Mutations in a minibinder against a bacterial heterodisulfide reductase subunit A-like protein

This site on the bacterial heterodisulfide reductase subunit A-like protein mixes aromatic and aliphatic side chains with charged groups and the edge of a β-strand. A binder had to cover the nonpolar surface without leaving polar groups buried and unpaired. None of these binders was made or assayed, and all structures and binding effects are predictions.

Target sequence: MAEQTLPRFIQCMCRGDCPGFTQLNVWSLVNYVRNELDVEYTIVHPQLCVDDGDRFWQDLAKPGLTYVVGGCDPKMQRKMYKDAMAAVGADFDQQVVALDLRNMPTEEAMQKVAAALEKLSSSTS

Starting binder: NPNIYRLNDSIIIRPGDLPSEEEIEEMIRELKELVEEARRQGSSLVKGLEFLLSQAEAFLREARAQ

In silico complex, binder last:
Amino acid sequence: MAEQTLPRFIQCMCRGDCPGFTQLNVWSLVNYVRNELDVEYTIVHPQLCVDDGDRFWQDLAKPGLTYVVGGCDPKMQRKMYKDAMAAVGADFDQQVVALDLRNMPTEEAMQKVAAALEKLSSSTS
Amino acid sequence: NPNIYRLNDSIIIRPGDLPSEEEIEEMIRELKELVEEARRQGSSLVKGLEFLLSQAEAFLREARAQ
């Protein structure tokens, strides 16, 4: 029997070299996601690419769950997060839908997250 | 069910209703505490937390304008 698990939404604000989040309001985005879309939880993290990001994945990541991660370039996300996830038996390539949400207004980011979540729900058949 | 939770140095927000002004104000207070603690610890997250706080203040202003 397949148990339906809801994806989780995680938004990184990437404070490093990328000021790409000046056009959106993260709180407006996550409140849209948590109220209008089907997710288990939303998380805002100020910068996942530093040591706290490794601890975040070590505390949070579990095999078999799906994470939609809004942040920077998906190839950079993979590079920075895959080893921390692997350390706890999770797998970035299987479990993460990475979205580049830089350089766009809040409404556009909302639409991109909604589209990703719709794809996940429609792929179960 | 609060809008914002602290897990180690991370922030978790659970699904729920749109926050009231009072809940946004509480979130801002919690973010200010996180910024202050991050400053005391010399955390690399200070700039990111300050950005999140400034966005929460903008969010509150928008909620009040409705």

The starting design, 66 residues long, paired its second strand with target T42 and V44 and gathered side chains from that strand and both helices around target W27. Each candidate was built from and compared with the best design so far, called the working design. Residues belong to the binder unless labelled as the target's.

1. S10G increased predicted affinity and entered the working design. Serine had hydrogen-bonded to target H45 and packed against it and target F56, whereas glycine only grazed them. N8 gained a backbone hydrogen bond to target H45 and contact with target F56, suggesting that removing the side chain let the neighbouring loop settle closer.

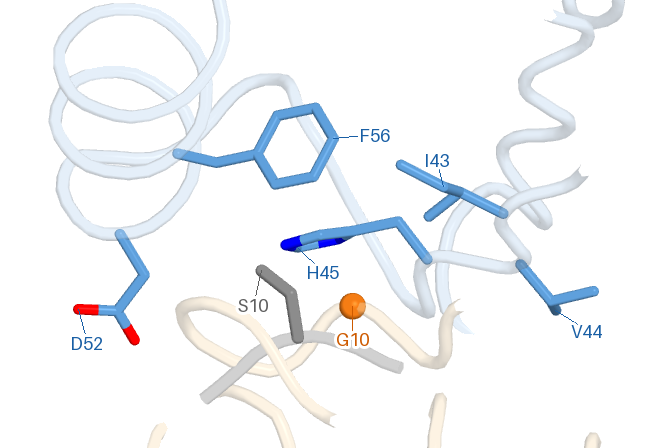
S10G beside target H45 and F56, with the old side chain gray, the new one orange and target residues blue. Only one of the repeated predictions is pictured each time, with dashes for its possible hydrogen bonds; the text follows the consensus of the predictions, so the two can differ.

2. I13Q+G16H was predicted to be strongly deleterious. I13 had packed against target W27 and R34 and paired with the backbone of target T42; glutamine kept none of these interactions. H16 preserved glycine's backbone hydrogen bond to target N35. The polar residue at position 13 was the likelier cause, although it was not tried alone.

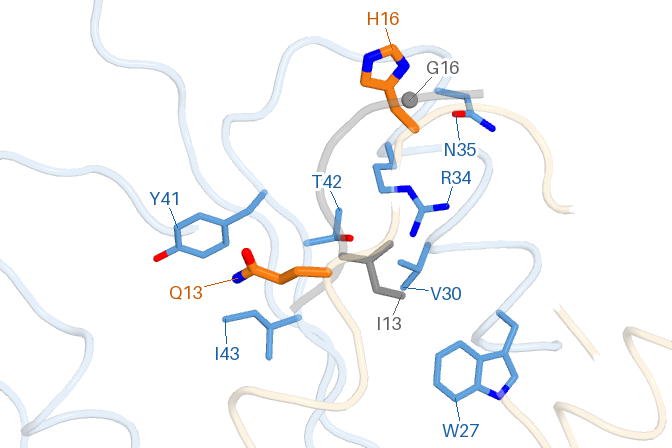
I13Q+G16H with target W27, R34, N35 and T42.

3. I12V+G48L+F51Y made the binder much less likely to bind, by the model, and gave no reliable pose. Previously, I12 had rested on target Y41 and I43, G48 had shared a backbone hydrogen bond with target R15, and F51 had covered target M13, G16 and F21. Leucine may have crowded the close backbone approach at position 48, but the three effects could not be separated.

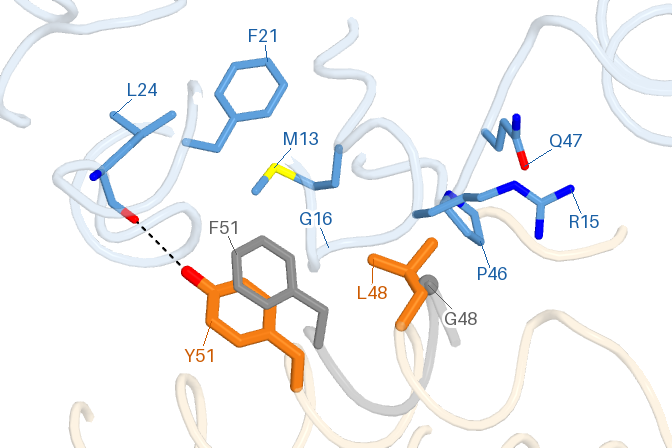
F51Y and G48L near target M13, R15, G16 and F21.

4. With M27L+K47E, predicted affinity decreased. Leucine touched target W27 as methionine had, while glutamate lost lysine's marginal contact with target R15. Further away, N8 let go of target H45 and F56, and G16 of target N35. The local contacts offered little explanation.

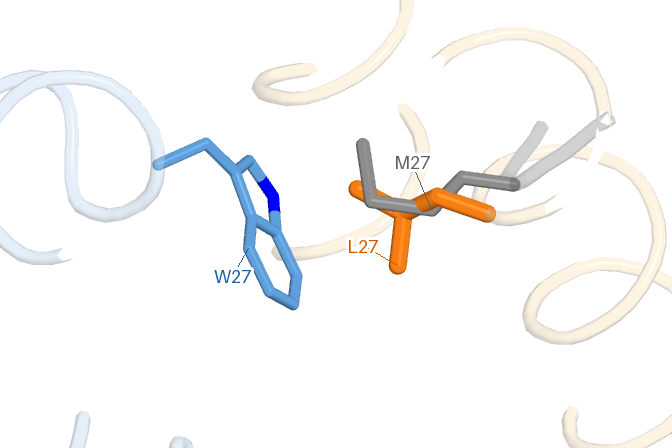
M27L against target W27.

5. L7F+N8S+I11T caused a large decrease in predicted affinity. F7 lost leucine's contact with target L60, and serine barely reached target R55, where N8 had engaged target H45, R55, F56 and D59. T11 no longer paired with target V44, and I13 lost its pairing with target T42. The strand thus appeared to have come loose.

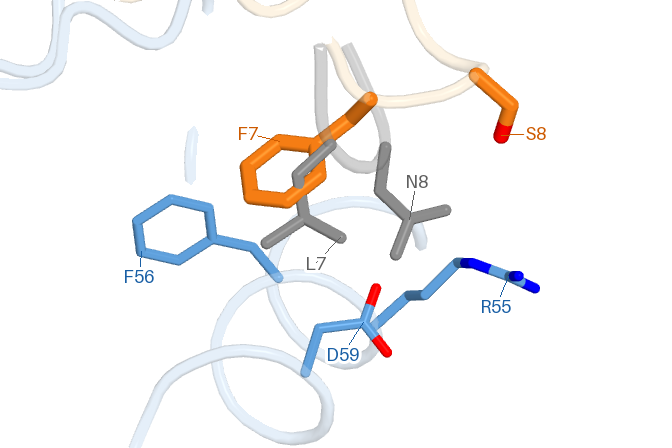
N8S and L7F near target R55, F56 and D59, with the old binder laid onto the new pose.

6. The I13V+L18I+A58R candidate was far less likely to bind, by the model, and could not be placed with confidence. The mutations shortened the side chain lying on target W27 and R34, reshaped the one on target N31 and N35, and introduced a long cation where alanine had skimmed target N25. Their separate contributions were unresolved.

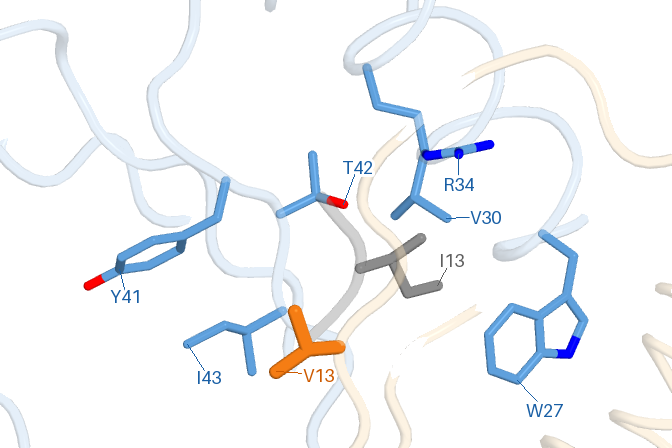
I13V near target W27, R34 and T42, with the variant laid onto the earlier design's pose.

7. I12W+P15D+F59M was predicted to be highly deleterious, and no dependable pose emerged. Tryptophan added bulk where I12 had met target Y41 and I43, and methionine replaced a ring that had covered target W27, S28 and N31. Aspartate took the place of a proline lying against target E40, possibly creating charge repulsion.

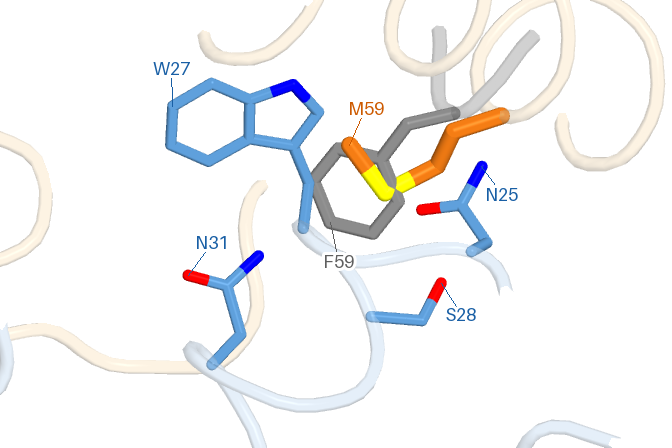
F59M near target W27, S28 and N31.

8. Predicted affinity fell sharply with I13V+F51D+F59Y. Valine kept the pairing with target T42 but touched target V30 in place of W27. Aspartate formed a salt bridge with target R15, abandoning phenylalanine's packing on target M13, G16 and F21. Tyrosine stayed on target W27 and hydrogen-bonded to target N31. The new polar bonds probably could not repay the lost nonpolar burial.

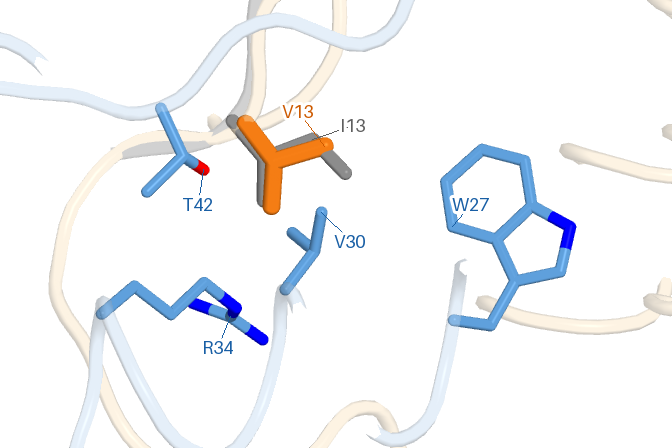
I13V with target W27, V30, R34 and T42.

9. L18S+S44T+L45K left the binder much less likely to bind, by the model, with no credible pose. L18 had packed on target N31 and N35, and L45 on target P46 and D52, while S44 had only brushed the target. Making both leucines polar plausibly removed useful packing, even though lysine might have complemented target D52.

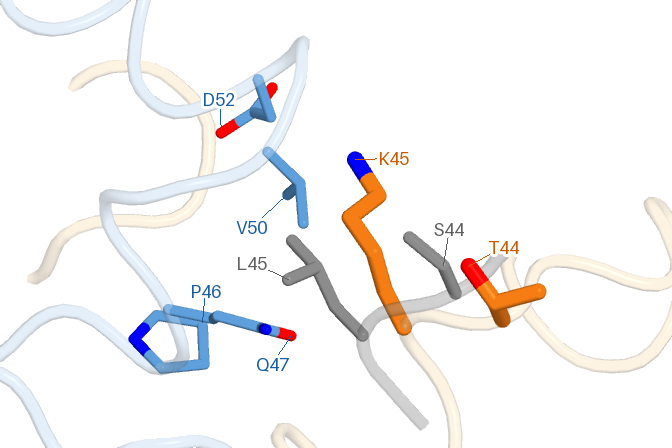
L45K and S44T near target P46, Q47, V50 and D52.

10. D9N was predicted to be deleterious. Aspartate had sat near the like-charged target D52; asparagine hydrogen-bonded to that residue and packed against it and target P46. This looked favorable locally, but G16 lost its bond to target N35 and L18 its contact with target N31. Relieving the repulsion was not sufficient.

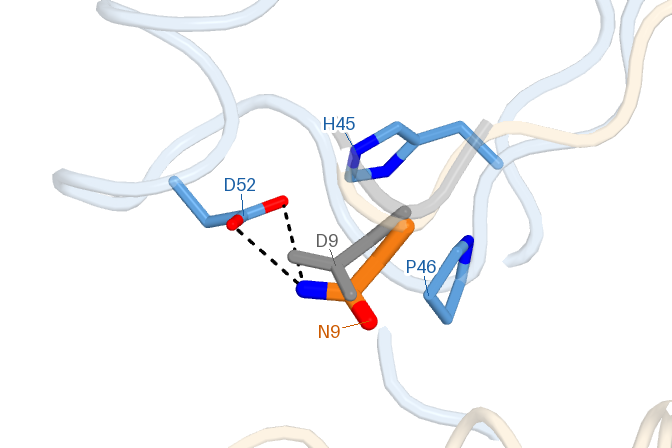
D9N beside target H45, P46 and D52.

11. N8S+P15N+F59Y lowered predicted affinity. Of N8's contacts, serine retained only target R55. N15 traded proline's contact with target E40 for packing on target R34 and V39 and a hydrogen bond to the latter's backbone. Y59 stayed on target W27 and S28 and hydrogen-bonded to target N31. The losses at position 8 may have outweighed these new bonds.

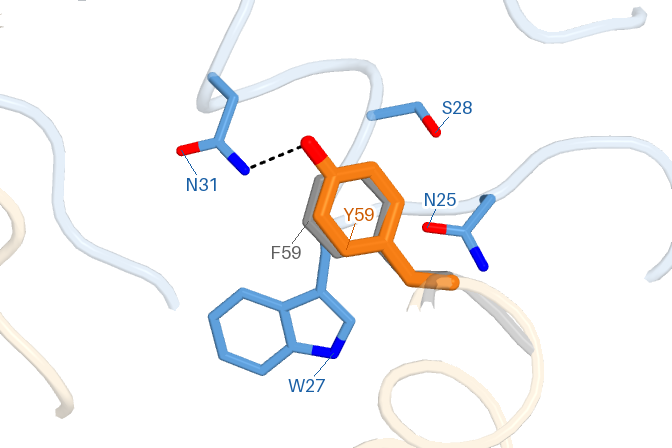
F59Y with target W27, S28 and N31.

12. L7F alone produced a large drop in predicted affinity. The ring reached target F56, D59 and L60, where leucine had packed only on the last. However, N8 lost its hold on target H45 and F56, and G16 its bond to target N35. In this background, the ring may have competed with N8 for target F56.

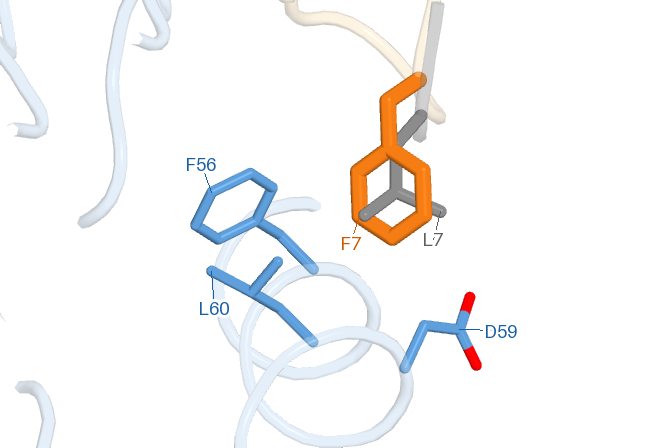
L7F against target F56, D59 and L60.

13. G10A was predicted to be strongly deleterious. The methyl group packed on target H45 and F56, which glycine had hardly touched, while N8 lost both contacts and G16 its bond to target N35. Together with the serine comparison in candidate 1, this suggested that even a small side chain was unwelcome here.

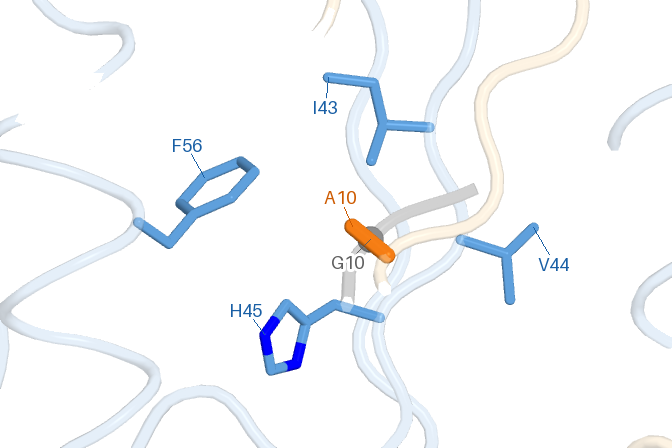
G10A beside target I43, V44, H45 and F56.

14. I13V alone made the binder less likely to bind, by the model. Valine retained isoleucine's contacts with target W27, R34 and T42, and Q55 gained a bond to the backbone of target F21. However, N8, P15 and G48 lost interactions with target H45, E40 and R15, respectively. Isoleucine's extra carbon may have helped seat the whole interface.

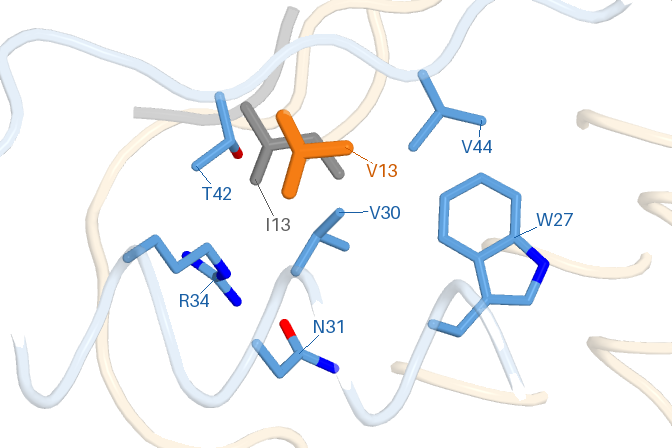
I13V among target W27, V30, R34 and T42.

15. I11V+I12F greatly decreased predicted affinity. Valine preserved the backbone pairing with target V44, but phenylalanine packed only on target I43, losing target Y41. L7 moved from target L60 to D59, and N8 lost target H45 and F56. The strand seemed sensitive to side-chain shape, though neither mutation was isolated.

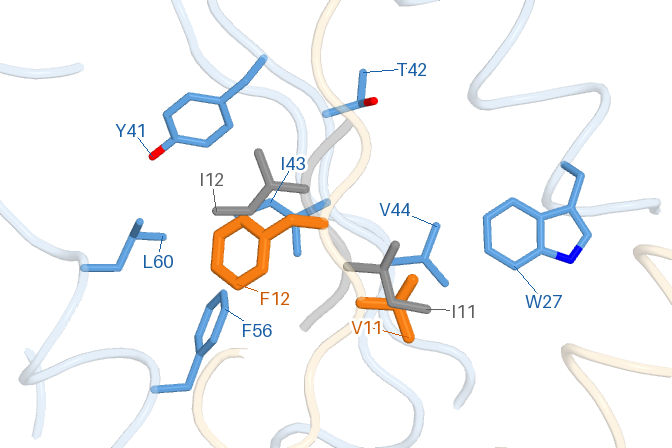
I12F+I11V with target W27, Y41, I43 and V44.

16. D9N+P19M was predicted to be beneficial, and both mutations joined the working design. The pose shifted: N9 lay away from target D52, packing on target R55 and D59 and hydrogen-bonding to target Q58 and D59. I13 now paired with target V44, suggesting that the strand had slid. M19 only skimmed target N31, on which proline had packed. Because D9N alone had been unfavorable, the gain apparently required P19M, perhaps by freeing the loop backbone.

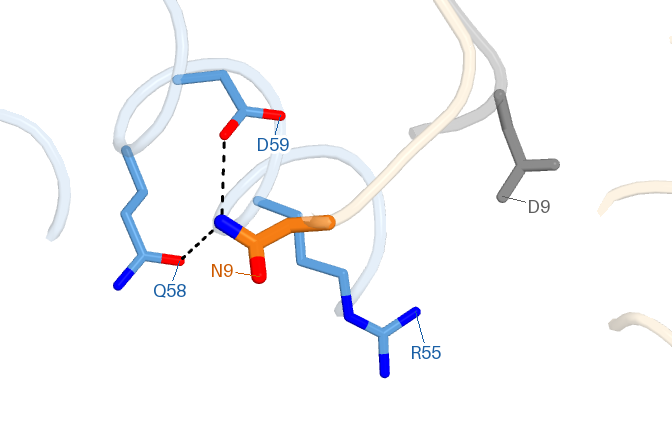
D9N near target R55, Q58 and D59, with the old binder laid onto the new pose.

17. L7F+N8H+D17P increased predicted affinity and was retained. The pose shifted again, restoring the pairing of I11 with target V44 and bringing N9 into a hydrogen bond with target D52. L7 and N8 had reached only target D59. F7 now covered target F56, D59 and L60, while H8 packed on target R55, F56 and D59 and hydrogen-bonded to target H45 and D59. P17 replaced a salt bridge to target R34 with a backbone hydrogen bond. F7 had the same partners as in candidate 12, so the different outcome probably reflected the accompanying residues.

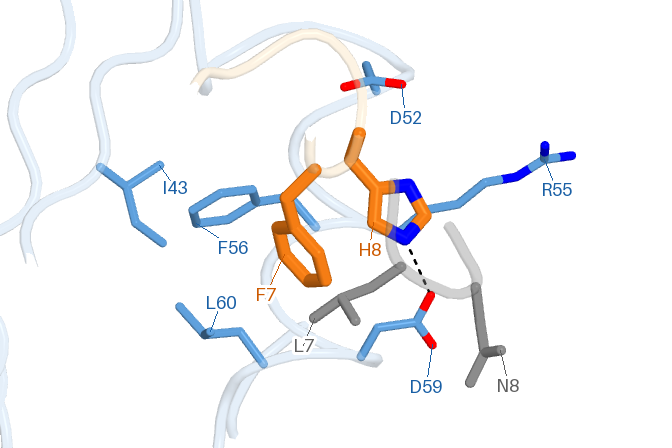
N8H and L7F near target R55, F56, D59 and L60, with the old binder laid onto the new pose.

Candidate 17, carrying L7F+N8H+N9's parent mutation D9N together with S10G+D17P+P19M, was the best design overall. Its interface was modelled with confidence, and its predicted affinity was far above that of the starting design.

Final binder: NPNIYRFHNGIIIRPGPLMSEEEIEEMIRELKELVEEARRQGSSLVKGLEFLLSQAEAFLREARAQ

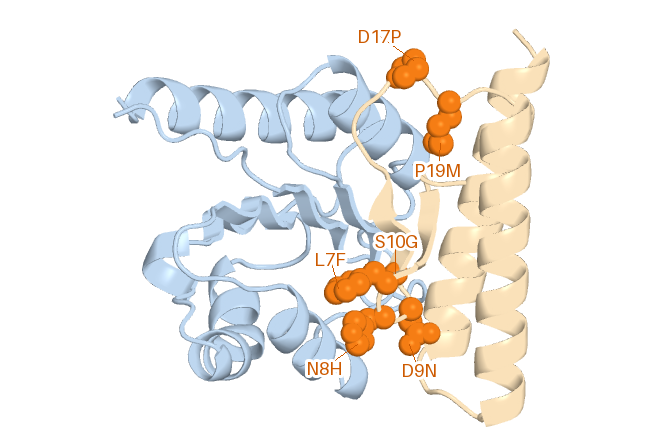
The final complex, with the target pale blue, the binder pale orange and the side chains that differ from the start as orange spheres.

The predictions favored a strand paired with target T42 and V44, with isoleucines at positions 11 to 13 and glycine at position 10. Around target W27, the best design kept the nonpolar I11, I13, M27, L31, L52, A56 and F59. F51 covered target M13 and F21, L45 and L49 met target P46, and L18 lay on target N31 and N35. G48 and Q55 hydrogen-bonded to the target backbone. Several of these residues were never varied, and most others only in combination.

Near target F56 and D59, the predictions favored phenylalanine at position 7 alongside histidine at 8, with asparagine at 9 facing target D52, in a design that also carried P17 and M19. Neither L7F nor D9N helped alone. The changes to avoid, by the model, were a side chain at position 10, shortening of I13 and, less certainly, polar replacements for nonpolar contact residues. A new hydrogen bond or salt bridge was no guarantee of higher predicted affinity when packing or backbone contacts were lost.